The target is a DUF2442 domain-containing protein from Mesotoga.

Target sequence: MIRIAQAVAAEGLKLKLTFENGVSGTVDFSELATSPLFGPLKNDEFFESVSIVRDGRALAWAEELEICADSLFLRITGKKAEDIFPKTKAAL

Starting minibinder sequence: MSELLEFRLKRKVKDEKEIEKIIEDLKELVESVLEVEEYIEEEEGNRIYLIFYLEKNDSTIFDIEKRENSDGTFSVFISKWYLPSN

Computed backbone of the complex, before any changes:
Amino acid sequence: MIRIAQAVAAEGLKLKLTFENGVSGTVDFSELATSPLFGPLKNDEFFESVSIVRDGRALAWAEELEICADSLFLRITGKKAEDIFPKTKAAL
Amino acid sequence: MSELLEFRLKRKVKDEKEIEKIIEDLKELVESVLEVEEYIEEEEGNRIYLIFYLEKNDSTIFDIEKRENSDGTFSVFISKWYLPSN
Repeated sequence: MIRIAQAVAAEGLKLKLTFENGVSGTVDFSELATSPLFGPLKNDEFFESVSIVRDGRALAWAEELEICADSLFLRITGKKAEDIFPKTKAAL
Repeated sequence: MSELLEFRLKRKVKDEKEIEKIIEDLKELVESVLEVEEYIEEEEGNRIYLIFYLEKNDSTIFDIEKRENSDGTFSVFISKWYLPSN
């Protein structure tokens, strides 16, 4: 199970992430923030409020937005969900 | 490489017209990132499911839950999450 160990906000709507398995990388949220749904990320105070929640299973900004650790890991590594997770039980 | 993060959003809106705007914004986001072949919207009670059929028999699904607040506004919970594991 993928868990985030550290998340640090950086300039330009970027987060530096480290996962418990030692993988690390940077995620750029500037494009996502152009969507009205994610517009609050453009506010520096809101963006910098990021915290690790659900025992490393997600990031949260205030009580308004959570992003899954799996999605962030896949984005950083360039892998697909099928490369990381067996899907035999995922249907239910 | 086009991908959409798994997320949960909470919004407080004053009426159902603003919920319709949220749905429009979701459709625009998905269509900007993914090649959508078909879209189905299904309402069941206080939940709205947005189902986007993609290339190669793939799909993505959004769950929108609306709850009416005591002051007449709505709390809207939007989920795009990897399949639940419980």

Every structure and every judgment about binding here is a computer prediction, not a measurement.

What does Phe7→Trp do in the binder's first strand? Predicted affinity is essentially unchanged. Phe7 rests against the target's Phe38, and the larger tryptophan keeps that contact while also reaching Ile67. The site seems to have room for a bigger aromatic ring without rewarding it, so the starting design remains the running best.

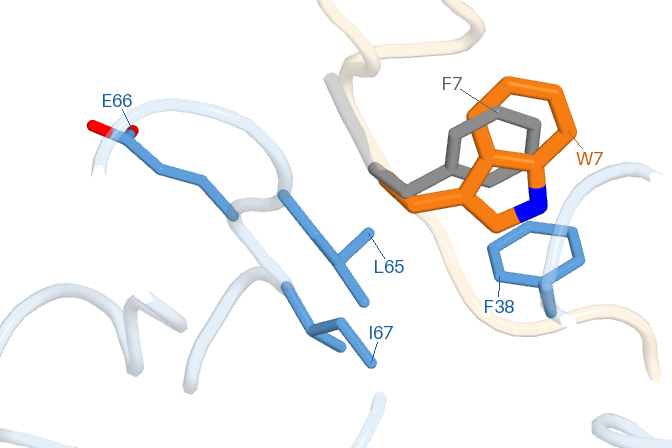
Phe7→Trp beside target Phe38 and Ile67, with the old side chain gray, the new one orange and the target's residues blue. The close-ups each come from a single predicted structure, whose polar contacts are dashed; some don't hold up in repeat predictions, and the text doesn't count them.

How does the binder fare with Phe7→Tyr and Thr73→Ser together? It ranks far worse. Tyr7 still meets the target's Phe38, but the binder shifts: its Leu5 leaves target Ile67 and Ser71, and its Trp81 leaves Glu66. Position 73 has no steady target contact before or after. Neither substitution can be singled out, and both are dropped.

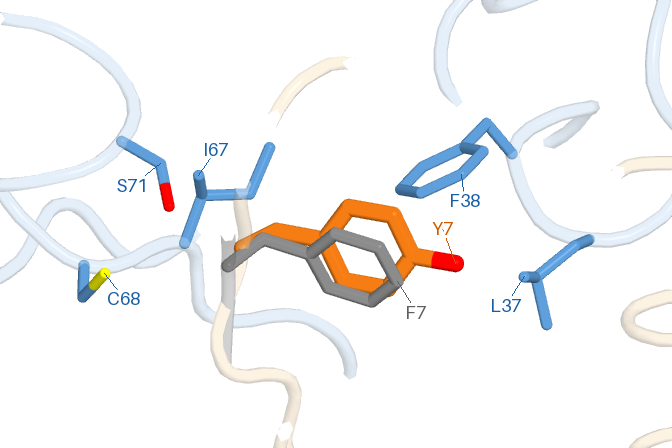
Phe7→Tyr near target Leu37, Phe38 and Ile67, with the old binder laid onto the new pose.

What follows from Met1→Ser, Arg8→Lys and Asp25→Lys? The set is predicted to diminish binding sharply, and the binder can no longer be placed reliably. Met1 has no steady hold on the target, whereas Arg8 pairs its backbone with target Glu66 and Asp25, in the binder's first helix, lies against target Pro36 and Leu37. Reversing the charge at 25 is the most drastic change chemically, but its share is unknown.

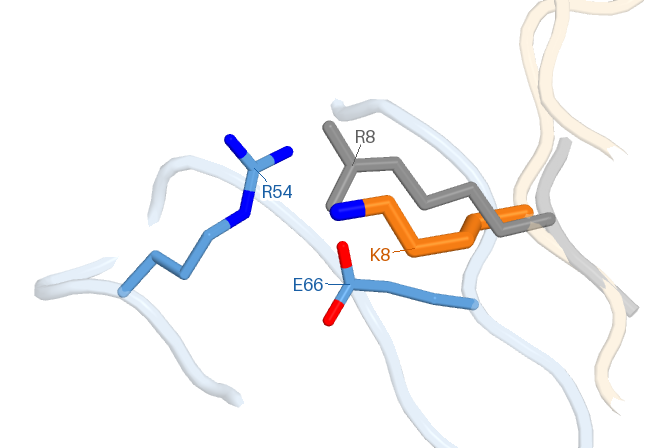
Arg8→Lys with the target's Arg54 and Glu66.

What is the effect of Leu9→Asn? Predicted affinity is much lower, and no dependable complex emerges. From the first strand, Leu9 nestles against the target's Leu37 and Leu65. Asparagine offers these nonpolar side chains a polar amide, which probably packs poorly and is costly to remove from water.

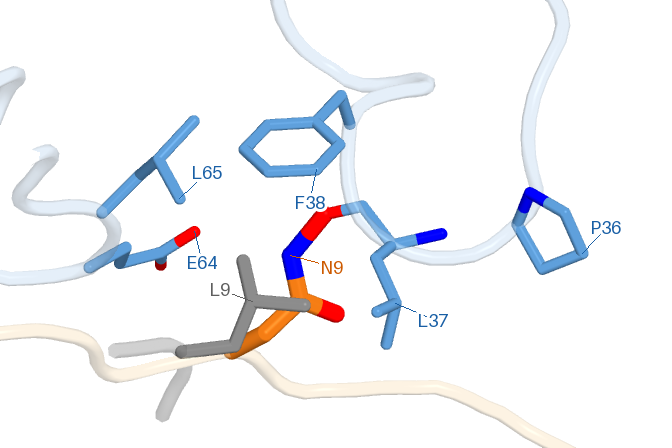
Leu9→Asn among target Leu37, Phe38 and Leu65.

What happens with Phe7→Thr and Leu83→Ile? The design ranks far worse, with its position on the target uncertain. Threonine is small and partly polar, so it may be unable to replace the ring that lies against target Phe38. The binder's Leu83 has no steady target contact, making position 7 the likelier cause, though the trial does not separate them.

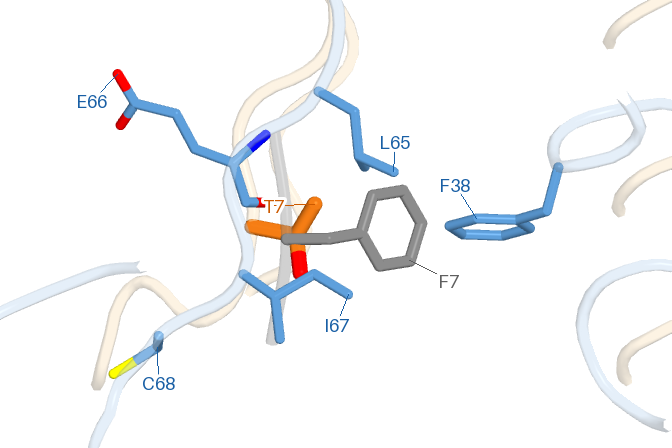
Phe7→Thr near target Phe38, Leu65 and Ile67, with the variant laid onto the earlier pose.

Where do Leu5→Glu and Trp81→Lys lead? They are predicted to diminish binding greatly. Leu5, in the loop before the first strand, packs against target Ile67, Ser71 and Arg75, while Trp81, in the fifth strand, covers Glu66 and Cys68. With both replaced by charged residues the binder moves, Glu5 only grazes target Cys68, and Lys81 finds no steady partner. The cost of each substitution alone is unknown.

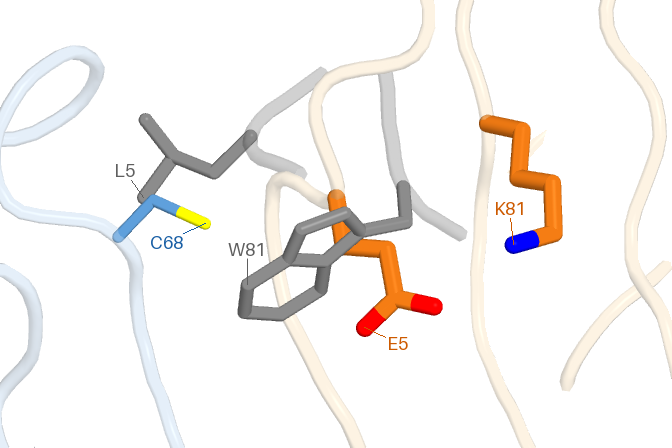
Leu5→Glu and Trp81→Lys around target Cys68, with the old binder laid onto the new pose.

How does Leu9→His compare with the running best? Its predicted affinity is lower. Histidine keeps leucine's contacts with target Leu37 and Leu65 and adds a hydrogen bond to the Leu37 backbone. However, while the binder's Phe7 now touches Leu37, its helix residues Asp25 and Leu26 no longer do. Together with the asparagine result, this suggests that nonpolar fit matters more here than an extra hydrogen bond.

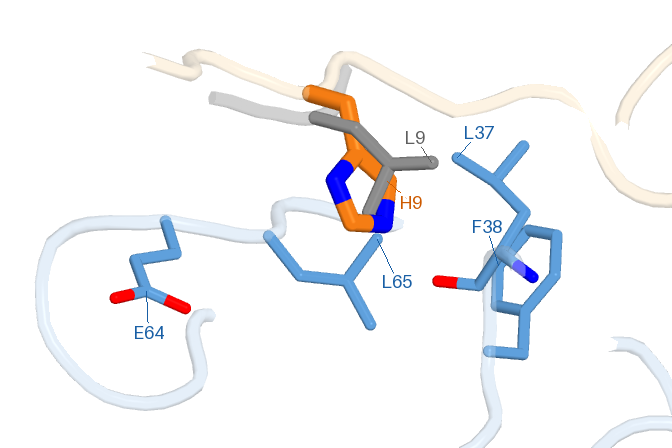
Leu9→His beside target Leu37, Phe38 and Leu65.

What does Glu6→Pro do at the start of the first strand? The design ranks worse. Glu6 pairs backbone to backbone with target Cys68 and also hydrogen-bonds through its backbone to Ser71. Pro6 merely brushes this region, the binder shifts, and its Trp81 comes away from target Glu66 and Cys68. Proline has no backbone NH to donate, which plausibly spoils the pairing between the strands.

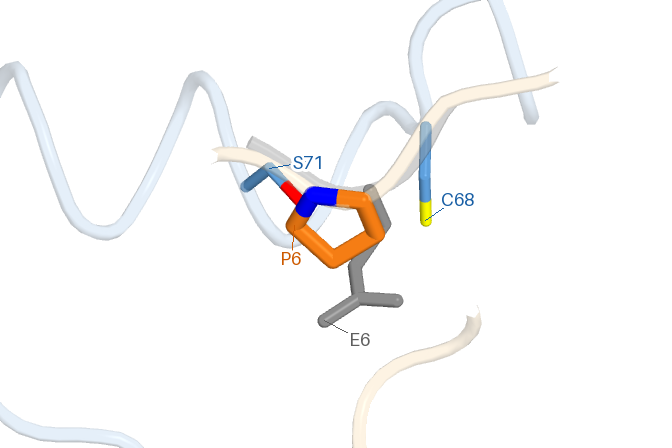
Glu6→Pro next to target Cys68 and Ser71.

What comes of combining Arg8→Glu, Lys10→Asp and Trp81→Ile? Predicted affinity falls steeply, and the binder has no well-defined placement. Arg8 and Lys10 pair their backbones with target Glu66 and Glu64. Making both acidic may set up repulsion along that acidic strand, even though it removes a positive charge near target Arg54. The ring of Trp81 goes at the same time, so the cause is unresolved.

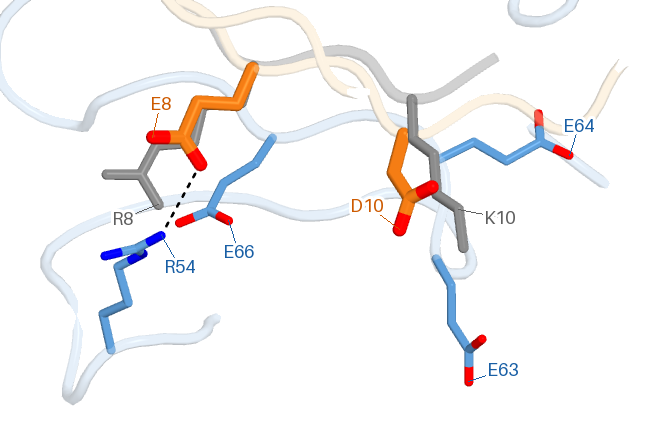
Arg8→Glu and Lys10→Asp with target Arg54, Glu63, Glu64 and Glu66.

How do Phe7→Asn and Asp25→Arg affect the design? It ranks far worse and yields no trustworthy arrangement with the target. Position 7 loses the ring that meets target Phe38, and position 25 puts a long, positive side chain where aspartate lies against Pro36 and Leu37. Each resembles a change in an earlier unfavorable combination, but neither is tested alone.

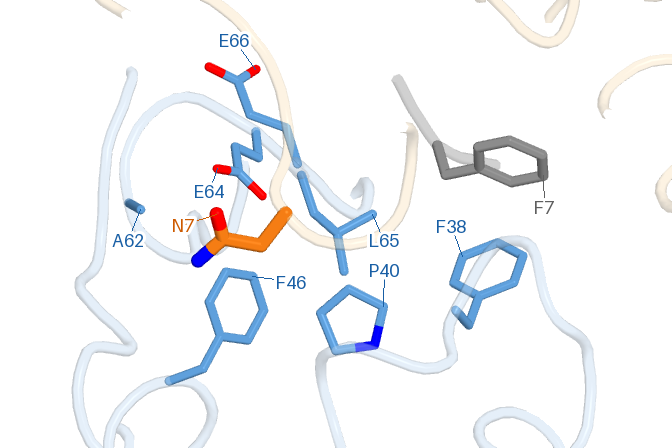
Phe7→Asn near target Phe38 and Leu65, with the variant laid onto the earlier pose.

What results from Glu6→Val and Val33→Arg? The pair is predicted to boost binding and becomes the running best. Val6 keeps the backbone bonds to target Cys68 and Ser71, and valine generally suits strands. In the first helix, where Val33 has no steady target contact, arginine forms a salt bridge with target Glu31 and a hydrogen bond to its backbone. The binder's Leu5 and Tyr82 gain contacts with target Leu72 and Leu74, respectively, while Trp81 loses its packing. The salt bridge is an appealing explanation, but either substitution could contribute.

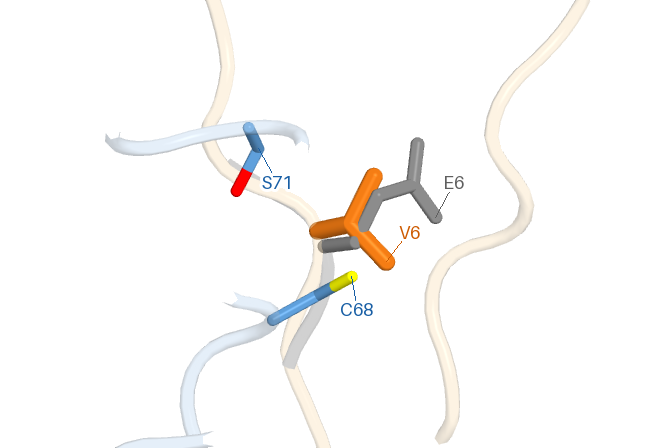
Glu6→Val beside target Cys68 and Ser71.

With those substitutions in place, what does Leu5→Pro do? Predicted affinity is higher, and the proline joins the running best. Leu5 touches target Ile67, Ser71, Leu72 and Arg75, whereas Pro5 lies against Leu32. The binder's Val6 also stops packing on target Ser71, and its Tyr82 leaves Leu74. These contacts do not explain the gain. Proline may stiffen the loop while, unlike at position 6, leaving the paired backbone free to bond.

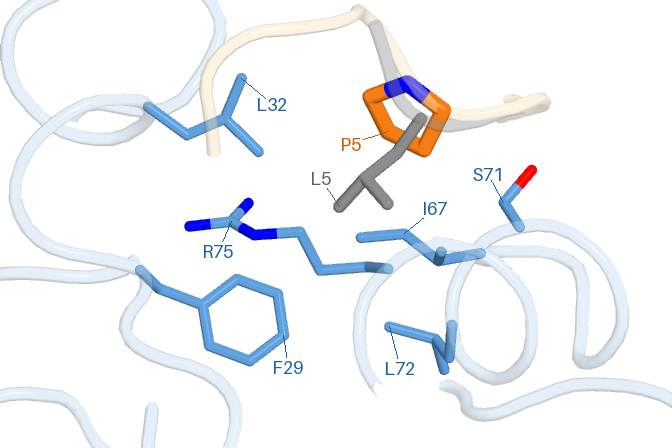
Leu5→Pro among target Leu32, Ile67, Ser71, Leu72 and Arg75.

What is the consequence of Arg8→Tyr? It is predicted to diminish binding severely. Tyr8 hydrogen-bonds to target Arg54, but its backbone now pairs with Cys68 instead of Glu66. The binder's Val6 and Lys10 lose their backbone bonds to target Cys68 and Glu64, and its Phe7 leaves Phe38 for Cys68 and Leu74. The strand appears to slide by two residues, and the new contacts seem a poor exchange for the original alignment.

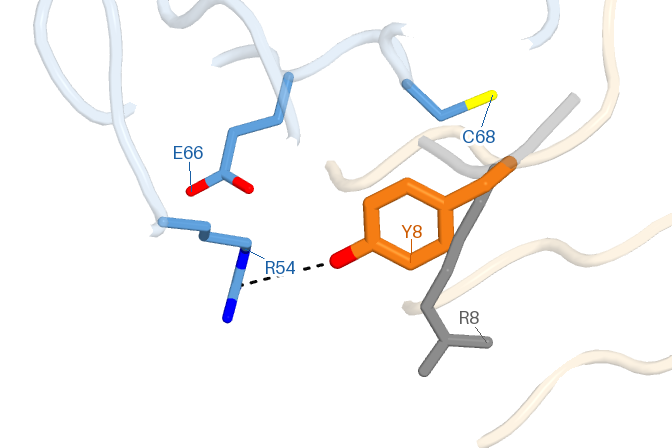
Arg8→Tyr with target Arg54, Glu66 and Cys68, with the old binder laid onto the new pose.

How does Tyr82→Ile play out in the binder's C-terminal loop? The design ranks worse. In the running best, Tyr82 rests on target Asp70, while the shorter isoleucine only skims Leu92. Farther away, the binder's Arg11 loses its packing on target Leu37 and its hydrogen bonds to the backbones of Pro36 and Leu37. Tyrosine may help seat the whole binder, although the link to these distant losses is unclear.

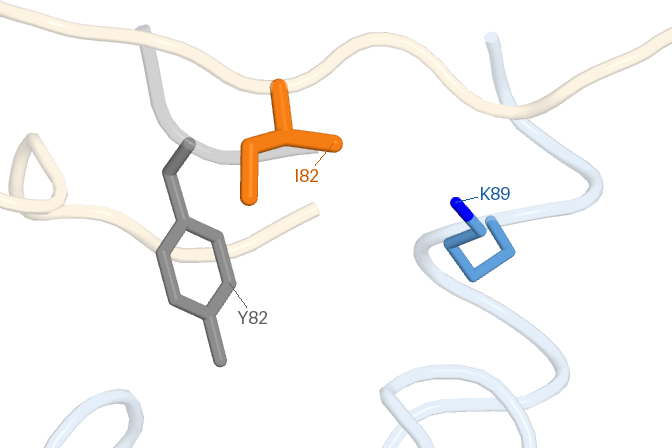
Tyr82→Ile near target Lys89, with the old binder laid onto the new pose.

What do Met1→Ser, Phe7→Tyr and Arg11→Lys do together? The design ranks better, and all three enter the running best. Ser1 gives up methionine's faint contact with target Arg75. Tyr7 keeps Phe38 and adds Ile67. Lys11 retains arginine's packing and hydrogen bond at target Leu37 but not the bond to Pro36, and the binder's Ile22 now meets Leu37 too. No single substitution can take the credit. Ser1 and Tyr7 each appear in an earlier, much poorer design, so their value may depend on the changes accompanying them.

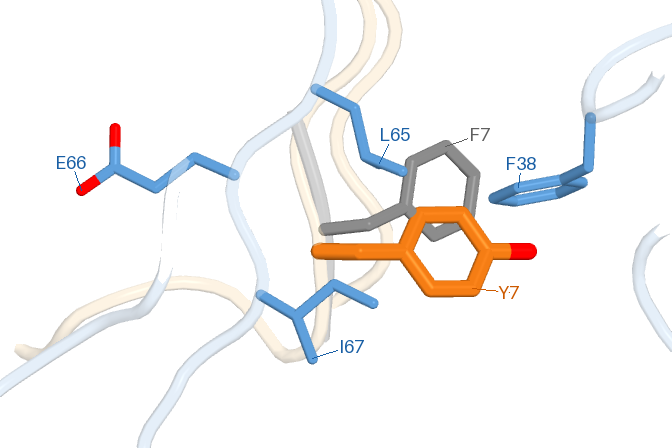
Phe7→Tyr beside target Phe38 and Ile67.

What is the outcome of Leu4→Trp with Ser59→Leu? Predicted affinity is lower. Leu4, in the N-terminal loop, fits against target Arg54, Arg57 and Cys68, and the bulkier tryptophan keeps Arg54 and Cys68 but loses Arg57. Position 59, in the fourth strand, has no steady target contact either way. The ring may fit less well, or Leu59 may affect the binder's own fold.

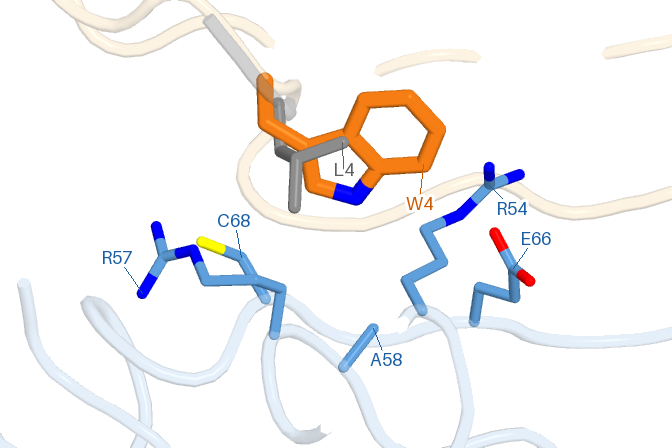
Leu4→Trp among target Arg54, Arg57 and Cys68.

How does the running best respond to Glu3→Asp, Tyr7→Lys and Lys11→Asn? It ranks far worse, and no reliable complex is predicted. Glu3 has no steady target contact, but Lys7 brings a charge to the site between target Phe38 and Ile67, and Asn11 is shorter than the lysine that lies along Leu37. Either change could matter, and none of the three is kept.

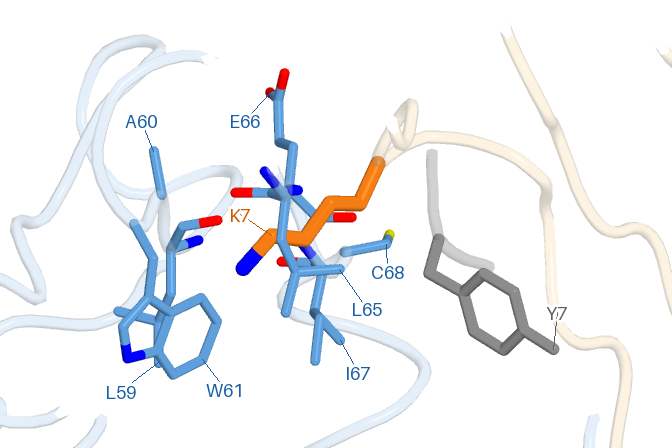
Tyr7→Lys near target Leu65 and Ile67, with the variant laid onto the earlier pose.

The best design overall carries Met1→Ser, Leu5→Pro, Glu6→Val, Phe7→Tyr, Arg11→Lys and Val33→Arg. It ranks far better than the start, and its interface is predicted with confidence.

Final sequence: SSELPVYRLKKKVKDEKEIEKIIEDLKELVESRLEVEEYIEEEEGNRIYLIFYLEKNDSTIFDIEKRENSDGTFSVFISKWYLPSN

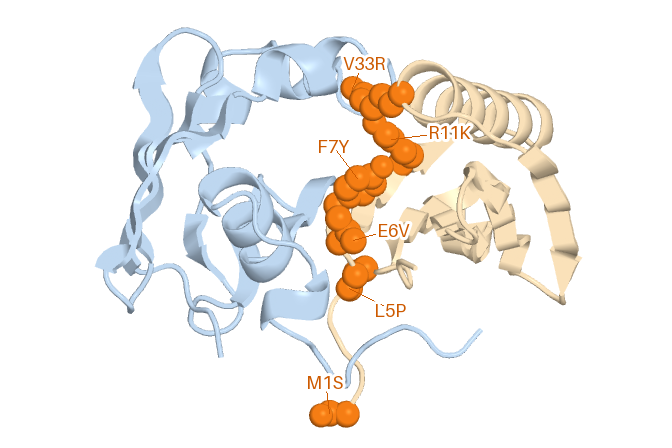
The whole final complex, with the target pale blue, the binder pale orange and the side chains that differ from the start as orange spheres.

For this target, the predictions favor a binder strand whose positions 6, 8 and 10 pair through their backbones with target Cys68, Glu66 and Glu64. Valine, arginine and lysine fill these places in the best design. Proline is favored in the loop at 5 but disfavored at 6. Tyrosine at 8 is also best avoided, as, more tentatively, are acidic residues at 8 and 10.

The intervening side chains meet a nonpolar patch formed by target Leu37, Phe38, Leu65 and Ile67. The predictions favor leucine at 9 over asparagine or histidine, and an aromatic ring at 7. Every design with a small polar or charged residue at 7 ranks far worse, though always alongside other substitutions. The binder's Lys11, Ile22, Asp25 and Leu26 gather around target Leu37, and a positive residue at 25 appears only in poorly ranked combinations.

Around the edges, the favored design has leucine at 4 against target Arg54, Arg57 and Cys68, arginine at 33 paired with Glu31, and tyrosine at 82 hydrogen-bonded to the backbone of Ser71. Throughout, the predictions favor preserving the strand alignment and the nonpolar packing over adding contacts that disturb them.